# An antibody Fv against peptidyl-prolyl cis-trans isomerase C

The starting design is an antibody Fv whose heavy chain (HC) and light chain (LC) both rest against the target, peptidyl-prolyl cis-trans isomerase C.

Target: MARASARHILVKTREEAEKLKQRLEKGEDFAVLAKKYSLCPSKKQGGDLGEFGPGQMVKAFDDVVFKKALLTIHGPVKTRFGFHLIQTLYRS

Starting design: VH: EVKLHQSGAELVNPGASVKISCKAPGYSSTINTIEWVKQRPGHGLEWIGEIILHFGWKNYNEKFKDKATFTADTSSNTAYMQLSSLTSDDSAVYYCAKDFLLYWGQGTTVTVSS VL: DIELTQSPSSMYASLGERVTITCKASQDVDDDLNWFQQKPGKSPKTLIYHATKLMDGVPSRFSGSGSGQDYSLIISSLEFEDMGIYYCLQQASITLTFGGGTKLELK

Modelled complex:
């Protein structure tokens, strides 16, 4: 059974997400930016969501975690909660 | 297939409260998202809201925000919905569902009597 | 809120017929659409998630299609056990909404 671990930063607008993505690409720490800017309570754990299986997240999030490259920062990904920057840490 | 077990039928007086439980089997994954749905004859299915543990959120349909309260106990893998200030309009079958409405409970019938 | 309009609201069909049920959303739901079956006296059962993905244990005669605002549930060859009410659900907005249902009865 497939499992994955991921972390994310959730913000309200695409523009905010794109600015944070550029900062991550320039080497700023994902956990630090999550703690400072994320709207999700997971910010307290640096954006870490722990482990989950396929179908346990909304489709757009699920597609990134189970289909796209590990360790790359993906996004902005729109969901009904806002805009996400997502990094899949591992997948089995 | 993972199934949710809901507490039994309730017969309650107007103005009272009821608390419905929704438990995942002990060997299944820990609950992360539980949705609550109301069904009355002639009214189809209405989404009441959800509790999303991964995000630490409770999202309520505006129609139900003053009616329903969600809680969860992760140590017992059980979610709860409390309905307050019951009226005859609250008589319905209430379902819980898991993982963004992929798995459903058997339903709990609430009957508000006079 | 996103409105989902199901068509038809009810229908009769014969065993072995191909049945198509549609769900039209008032705005793009980006494949965040599920299909459910509810038999008399039973809880809903999820058939399809993410518009096209079959739940485990659902017969292969069921399929989903569509995109954007327009989605369909297809039963390729109707069986007696397929009678019931079918609902669609969108999860594209913060408030989730169901379609009004389609009652499927044997002719």
């Amino acid at each position: 059974m497939a499992r994955a671990s991921a972390r994310h930063i959730l913000v309200k607008t695409r523009e905010e997400a794109e600015k944070l993505k550029q900062r991550l690409e320039k080497g700023e720490d994902f956990a630090v930016l999550a703690k400072k800017y994320s709207l999700c309570p997971s910010k307290k754990q640096g954006g870490d969501l722990g482990e989950f299986g396929p179908g346990q997240m909304v489709k757009a999030f699920d597609d990134v975690v189970f289909k796209k490259a590990l360790l790359t920062i993906h996004g902005p990904v729109k969901t009904r909660f806002g805009f996400h920057l997502i990094q899949t840490l591992y997948r089995s | 297939e993972v199934k949710l077990h809901q507490s039994g039928a309730e017969l309650v007086n107007p103005g009272a409260s009821v608390k419905i439980s929704c438990k995942a089997p002990g060997y299944s994954s820990t609950i992360n998202t539980i949705e609550w749905v109301k069904q009355r004859p002639g009214h189809g299915l209405e989404w009441i809201g959800e509790i999303i543990l991964h995000f630490g959120w409770k999202n309520y349909n505006e129609k139900f925000k003053d009616k329903a309260t969600f809680t969860a106990d992760t140590s017992s893998n059980t979610a709860y919905m409390q309905l307050s200030s019951l009226t005859s309009d609250d008589s319905a079958v209430y379902y819980c569902a898991k993982d963004f409405l992929l798995y459903w409970g058997q339903g709990t019938t609430v009957t508000v009597s006079s | 809120d996103i409105e989902l309009t199901q068509s038809p609201s009810s229908m009769y069909a014969s065993l072995g017929e191909r049945v198509t049920i549609t769900c039209k959303a008032s705005q793009d739901v980006d494949d965040d659409l599920n299909w459910f079956q509810q038999k008399p006296g039973k809880s809903p059962k999820t058939l399809i998630y993410h518009a096209t993905k079959l739940m485990d244990g659902v017969p292969s005669r069921f399929s989903g299609s569509g995109s954007g605002q327009d989605y369909s549930l297809i039963i390729s060859s109707l069986e007696f056990e397929d009678m019931g009410i079918y609902y669609c659900l969108q999860q594209a907005s913060i408030t989730l909404t169901f379609g009004g249902g389609t009652k499927l009865e044997l002719k």

All structures and outcomes here are computed predictions, and real binding may differ. Numbering is sequential along each chain, with no antibody scheme applied.

HC I52, F55 and W57 gather around target F81, while HC F100 lies along target Q56, M57 and V58. HC E50 and LC L96 meet target R80, and LC D31, D32 and H50 surround target K59. Each round is compared with the best design so far, called the reference, and its mutations are kept only if the variant improves on it.

## Round 1

HC N32D/D99Q and LC L96I come together. HC N32 has no steady partner, HC D99 grazes target G55 and Q56, and LC L96 rests on target R80. The binder bearing these mutations is predicted to underperform the reference. It cannot be placed reliably, so contacts do not identify the cause.

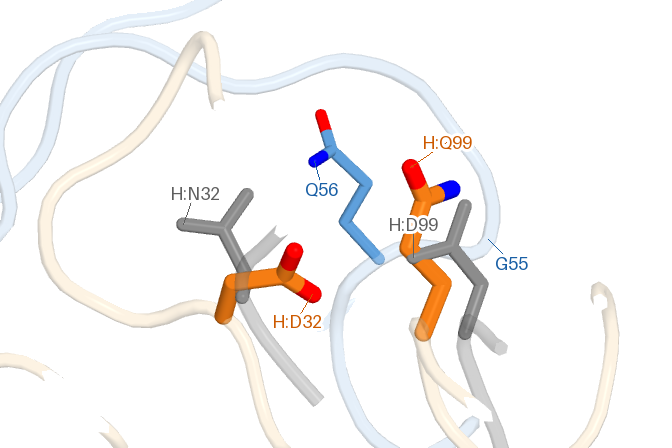
HC D99Q/N32D is shown near target G55 and Q56, with old side chains gray, new ones orange and target residues blue. Dashes in these pictures mark polar contacts in a single prediction; some don't hold up in repeat predictions, and the text doesn't count them.

## Round 2

HC E50Y/H54N and LC L96D replace both partners of target R80, plus a histidine skimming target C40, S42, L49 and M57. The combination is expected to strongly disfavor binding. No dependable pose emerges. Tyrosine cannot reproduce the salt bridge from HC E50 to target R80, a plausible contributor.

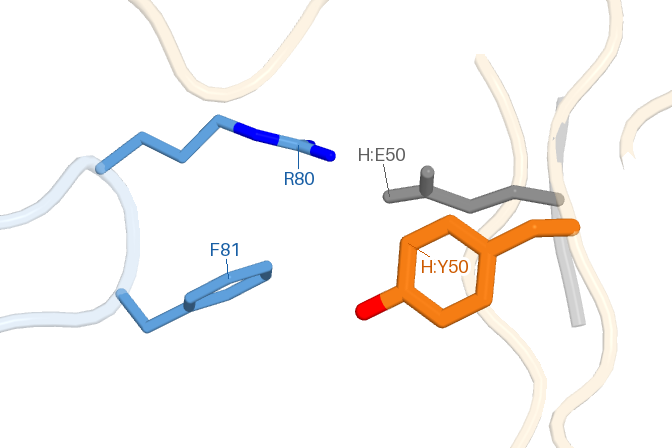
HC E50Y, laid onto the earlier pose, is shown with target R80 and F81.

## Round 3

HC L102R changes a CDR-H3 leucine lying against target G55. In its presence, predicted binding appears enhanced, and the variant becomes the reference. Arginine keeps the packing and donates a hydrogen bond to the target G55 backbone. Glycine leaves its backbone accessible, which probably suits a long polar side chain.

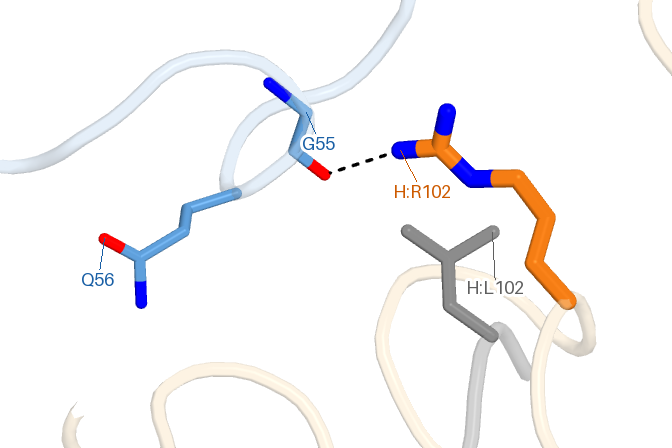
HC L102R is shown beside target G55 and Q56.

## Round 4

HC F55L accompanies LC H50E/S93Q. HC F55 covers target H8, C40, L49 and F81, LC H50 contacts target K59, and LC S93 brushes target R80. When these mutations are modeled, the complex is destabilized.

Leucine retains only target C40 and F81, and the glutamate lies near target D63. LC Q93 stays peripheral, while LC I94 trades packing on target F81 for a backbone hydrogen bond to target R80. Reduced packing and charge repulsion may both contribute.

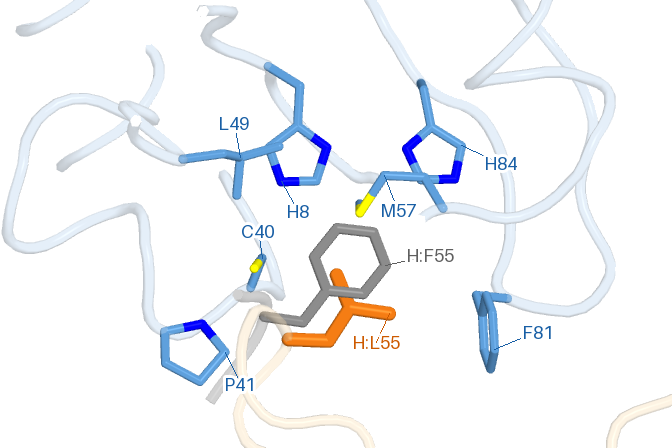
HC F55L is shown among target H8, C40, L49 and F81.

## Round 5

HC E50Q/H54V and LC L96D alter the two partners of target R80 and a histidine now resting on target M57. The binder bearing them is predicted to fall far below the reference. Its placement is uncertain. Glutamine has glutamate's shape without its charge, suggesting that charge matters, although the other mutations could be responsible.

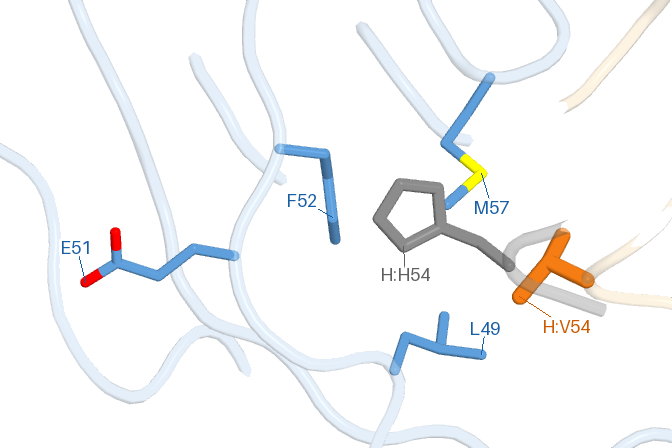
HC H54V is shown with target L49, E51, F52 and M57.

## Round 6

HC T33H/D99H and LC L96W put rings in place of two residues grazing target Q56 and the leucine against target R80. Together they are expected to strongly disfavor binding. No reliable pose results, so crowding is only a possible explanation.

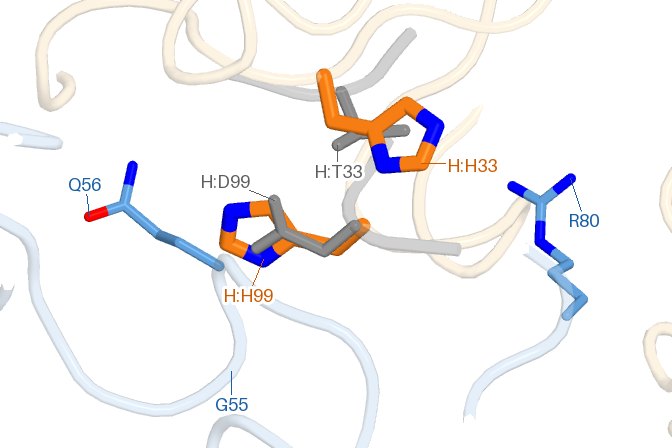
HC D99H/T33H is shown near target G55, Q56 and R80.

## Round 7

HC F55W/R102L and LC L96P change the phenylalanine on target L49 and F81, the arginine bonded to target G55, and the leucine on target R80. In their presence, predicted binding appears diminished.

Tryptophan gains target P41 and H84 but loses L49, and HC F100 reaches target R80 and F81. The bond to target G55 disappears, LC P96 has no lasting contact, and LC I94 leaves target F81. These losses probably outweigh the added packing.

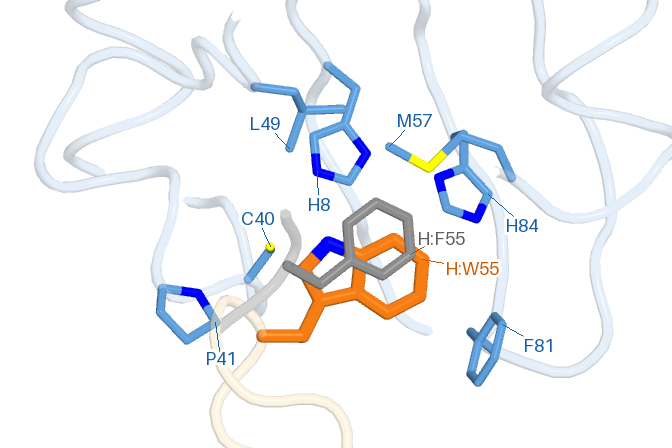
HC F55W is shown among target H8, C40, P41, L49, F81 and H84.

## Round 8

HC S29F/H54R joins LC D32E. HC S29 skims target Q56, HC H54 rests on target M57, and LC D32 now only brushes target K59. When the set is modeled, the complex is stabilized, and all three mutations are kept.

LC E32 lies against target V58 and K59 and bonds to the backbone of target K59 and A60. Its extra methylene plausibly brings the carboxylate to the amides at this helix's start. LC H50 gains bonds to the backbone of target M57 and K59. HC F29 meets target R3 and HC F100 meets target R80, while HC R54 makes only glancing contacts. Individual contributions remain unresolved.

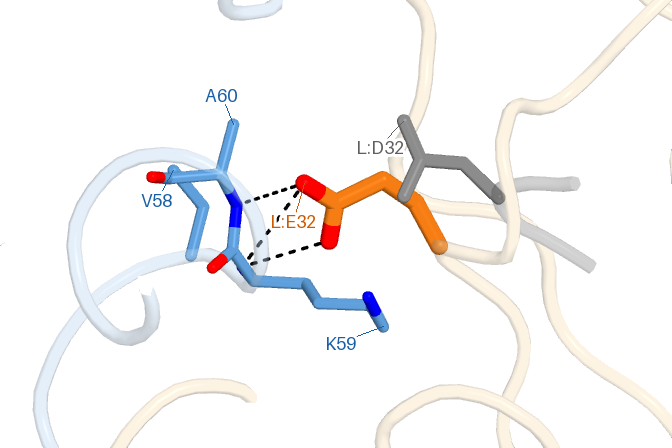
LC D32E is shown beside target V58, K59 and A60.

## Round 9

HC R54H and LC E32L/I94L replace the loosely engaged arginine, the glutamate bonded to target K59 and A60, and an isoleucine grazing target R80 and F81. These mutations are expected to disfavor binding.

The pose shifts. HC H54 meets target F52 and M57, and LC L94 meets target R80 and F81, but HC I31 and F55 lose some packing. LC L32 still touches target K59, yet its side chain cannot hydrogen-bond, a likely cost.

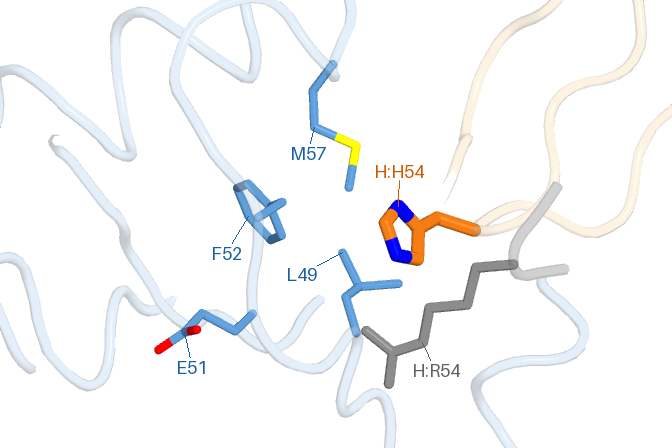
HC R54H is shown with target L49, F52 and M57, the old binder laid onto the new pose.

## Round 10

HC T30S/F100L accompanies LC V29I. HC T30 bonds to the target L49 backbone, HC F100 spans target Q56, M57, V58, R80 and F81, and LC V29 has no steady partner. The resulting binder is predicted to outperform the reference and replaces it.

HC L100 keeps only target Q56 through V58, HC S30 merely grazes target E51, and LC I29 remains unengaged. These contacts do not explain the gain.

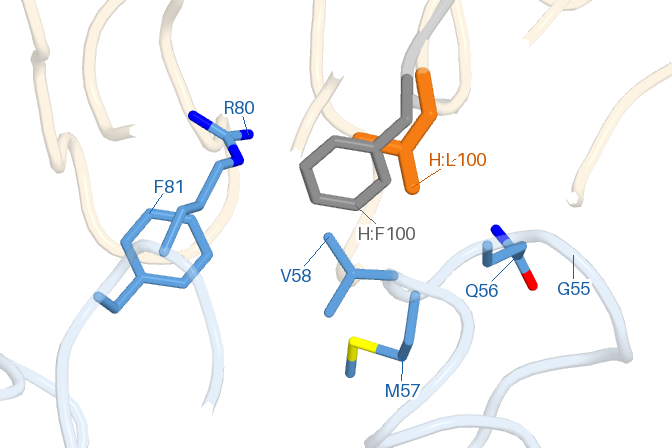
HC F100L is shown with target Q56, M57, V58, R80 and F81.

## Round 11

HC I31F enlarges a CDR-H1 residue nestled against target L49 and M57. In its presence, predicted binding appears diminished. The phenylalanine holds no steady contact, suggesting that the loop, with its present neighboring residues, cannot seat the ring.

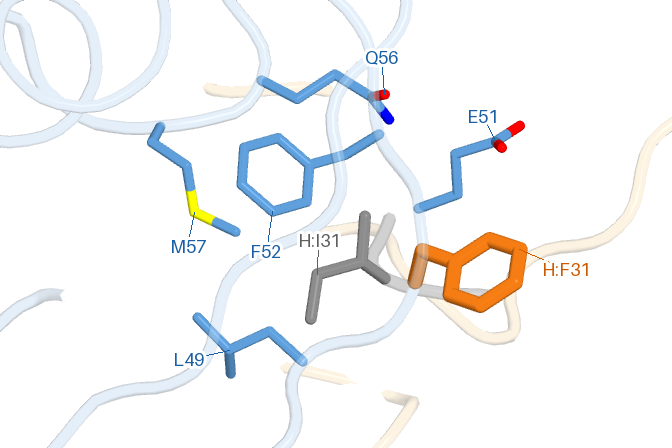
HC I31F is shown near target L49, F52 and M57.

## Round 12

LC E32P replaces the glutamate bonded to the backbone of target K59 and A60. When it is modeled, the complex is greatly destabilized. Proline scarcely reaches target K59, and LC H50 also loses its bonds to the target backbone. The glutamate therefore seems to support a wider network, although proline may also distort CDR-L1.

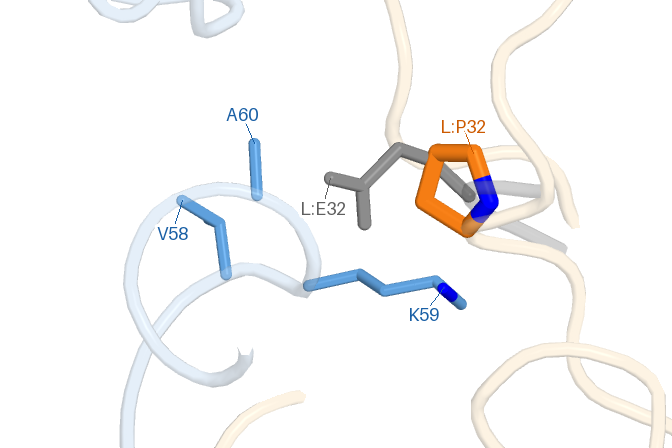
LC E32P is shown beside target V58, K59 and A60.

## Round 13

HC E50V/R54T joins LC Y49Q. HC E50 pairs with target R80, HC R54 now bonds to the target L49 backbone, and framework residue LC Y49 leans on target G55. The binder bearing these mutations is predicted to greatly underperform the reference. Its pose is unresolved, and removal of the acid facing target R80 is again a suspect.

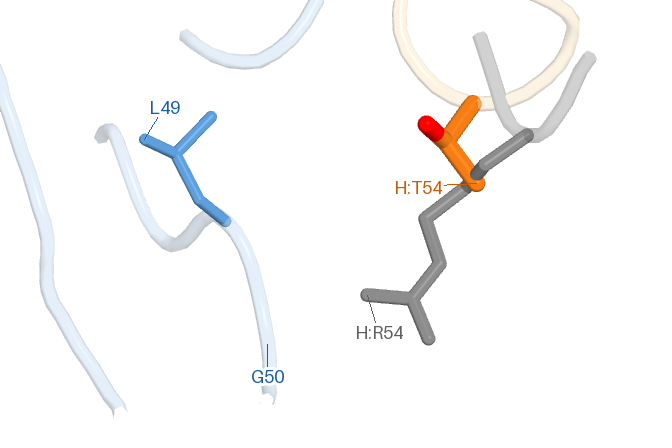
HC R54T, laid onto the earlier pose, is shown with target L49 and G50.

## Round 14

HC D99S comes with LC D31F/A92N. LC D31 forms a salt bridge with target K59, HC D99 skims target G55 and Q56, and LC A92 brushes target R80. The set is expected to strongly disfavor binding.

LC F31 touches target K59 without pairing its charge, and the other new residues stay marginal. HC L100 leaves target Q56, though LC I94 gains a backbone bond to target R80. The lost contacts may explain part of the decline.

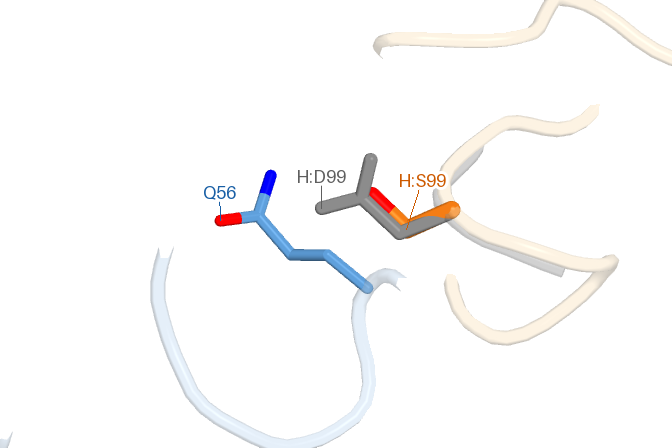
HC D99S is shown beside target Q56.

## Round 15

HC I31F/N32Q accompanies LC D30K. HC I31 rests on target L49 and M57, HC N32 hydrogen-bonds to target Q56, and LC D30 grazes target K59. With these mutations present, predicted binding appears enhanced, and the variant becomes the reference.

HC F31 now fits against target L49, F52 and M57, and its backbone bonds to target E51 and Q56. HC Q32 disengages, and LC K30 stays peripheral. HC R54 gains a salt bridge with target D48, HC F55 reaches target Q45, and LC Q91 meets target V58. The contrast with round 11 shows that context matters: releasing HC position 32 may let the loop seat the ring.

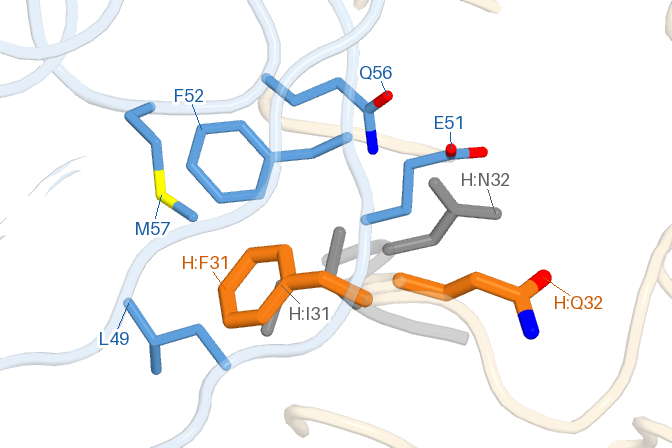
HC I31F/N32Q is shown with target L49, E51, F52, Q56 and M57.

## Round 16

HC F31M/W57Y and LC I94Y change that seated ring, the tryptophan on target C40, P41 and F81, and the isoleucine engaging target R80 and F81. When they are modeled, the complex is greatly destabilized.

HC M31 lacks the backbone bonds and target F52 contact, HC Y57 loses target C40, and LC Y94 only skims target R80. HC R54 loses its salt bridge, although LC D31 regains one. Loosening at several sites probably accounts for the drop.

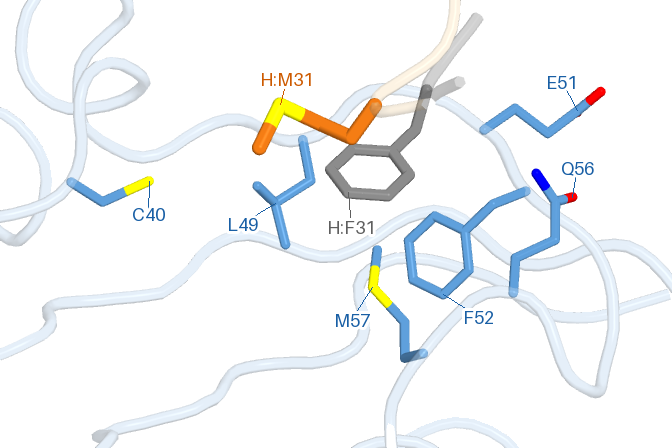
HC F31M is shown among target L49, E51, F52, Q56 and M57.

## Round 17

HC E50V/R102A and LC D56V replace the acid paired with target R80, the arginine on target G55, and an aspartate grazing target M1. The binder bearing them is predicted to fall far short of the reference. Like every variant lacking HC E50, it has no reliable pose, which implicates the salt bridge without isolating it.

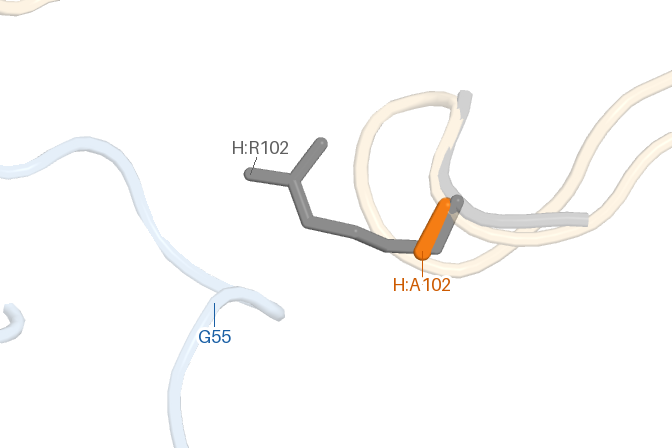
HC R102A, laid onto the earlier pose, is shown beside target G55.

## What the predictions favor

The best design comes from round 15 and is predicted to be far better than the start, with a confidently modeled interface. It carries HC S29F/T30S/I31F/N32Q/H54R/F100L/L102R and LC V29I/D30K/D32E.

Final design: VH: EVKLHQSGAELVNPGASVKISCKAPGYSFSFQTIEWVKQRPGHGLEWIGEIILRFGWKNYNEKFKDKATFTADTSSNTAYMQLSSLTSDDSAVYYCAKDLLRYWGQGTTVTVSS VL: DIELTQSPSSMYASLGERVTITCKASQDIKDELNWFQQKPGKSPKTLIYHATKLMDGVPSRFSGSGSGQDYSLIISSLEFEDMGIYYCLQQASITLTFGGGTKLELK

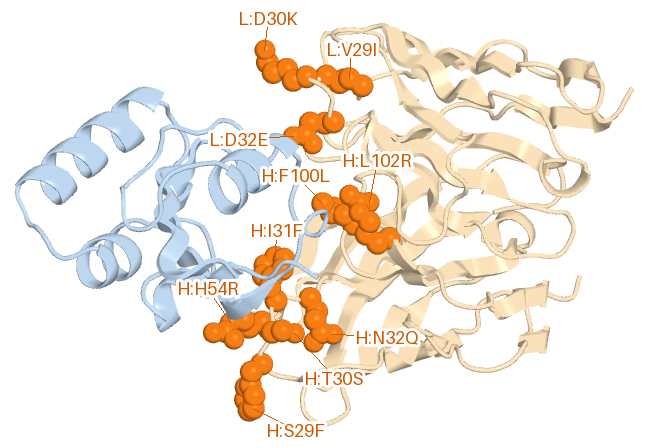
The final complex shows the target in pale blue, the binder in pale orange, and side chains differing from the start as orange spheres.

The predictions favor an acid at HC 50 and leucine at LC 96 to hold target R80, with glutamate at LC 32 and histidine at LC 50 to reach the backbone around target K59. Aromatic HC F31, F55 and W57 cover the surface around target P41, L49, M57 and F81, assisted by aliphatic HC L100 and LC I94. Arginine suits HC 54, opposite target D48, and HC 102, over target G55, although the latter's hydrogen bond does not persist in the final model.

Most of these preferences are inferred from grouped mutations. They argue against neutralizing HC E50, shrinking the aromatic residues, placing an acid near target D63, or putting a nonpolar residue at LC 32. Phenylalanine at HC 31 is favored alongside HC Q32 and LC K30, but is best avoided as a lone mutation.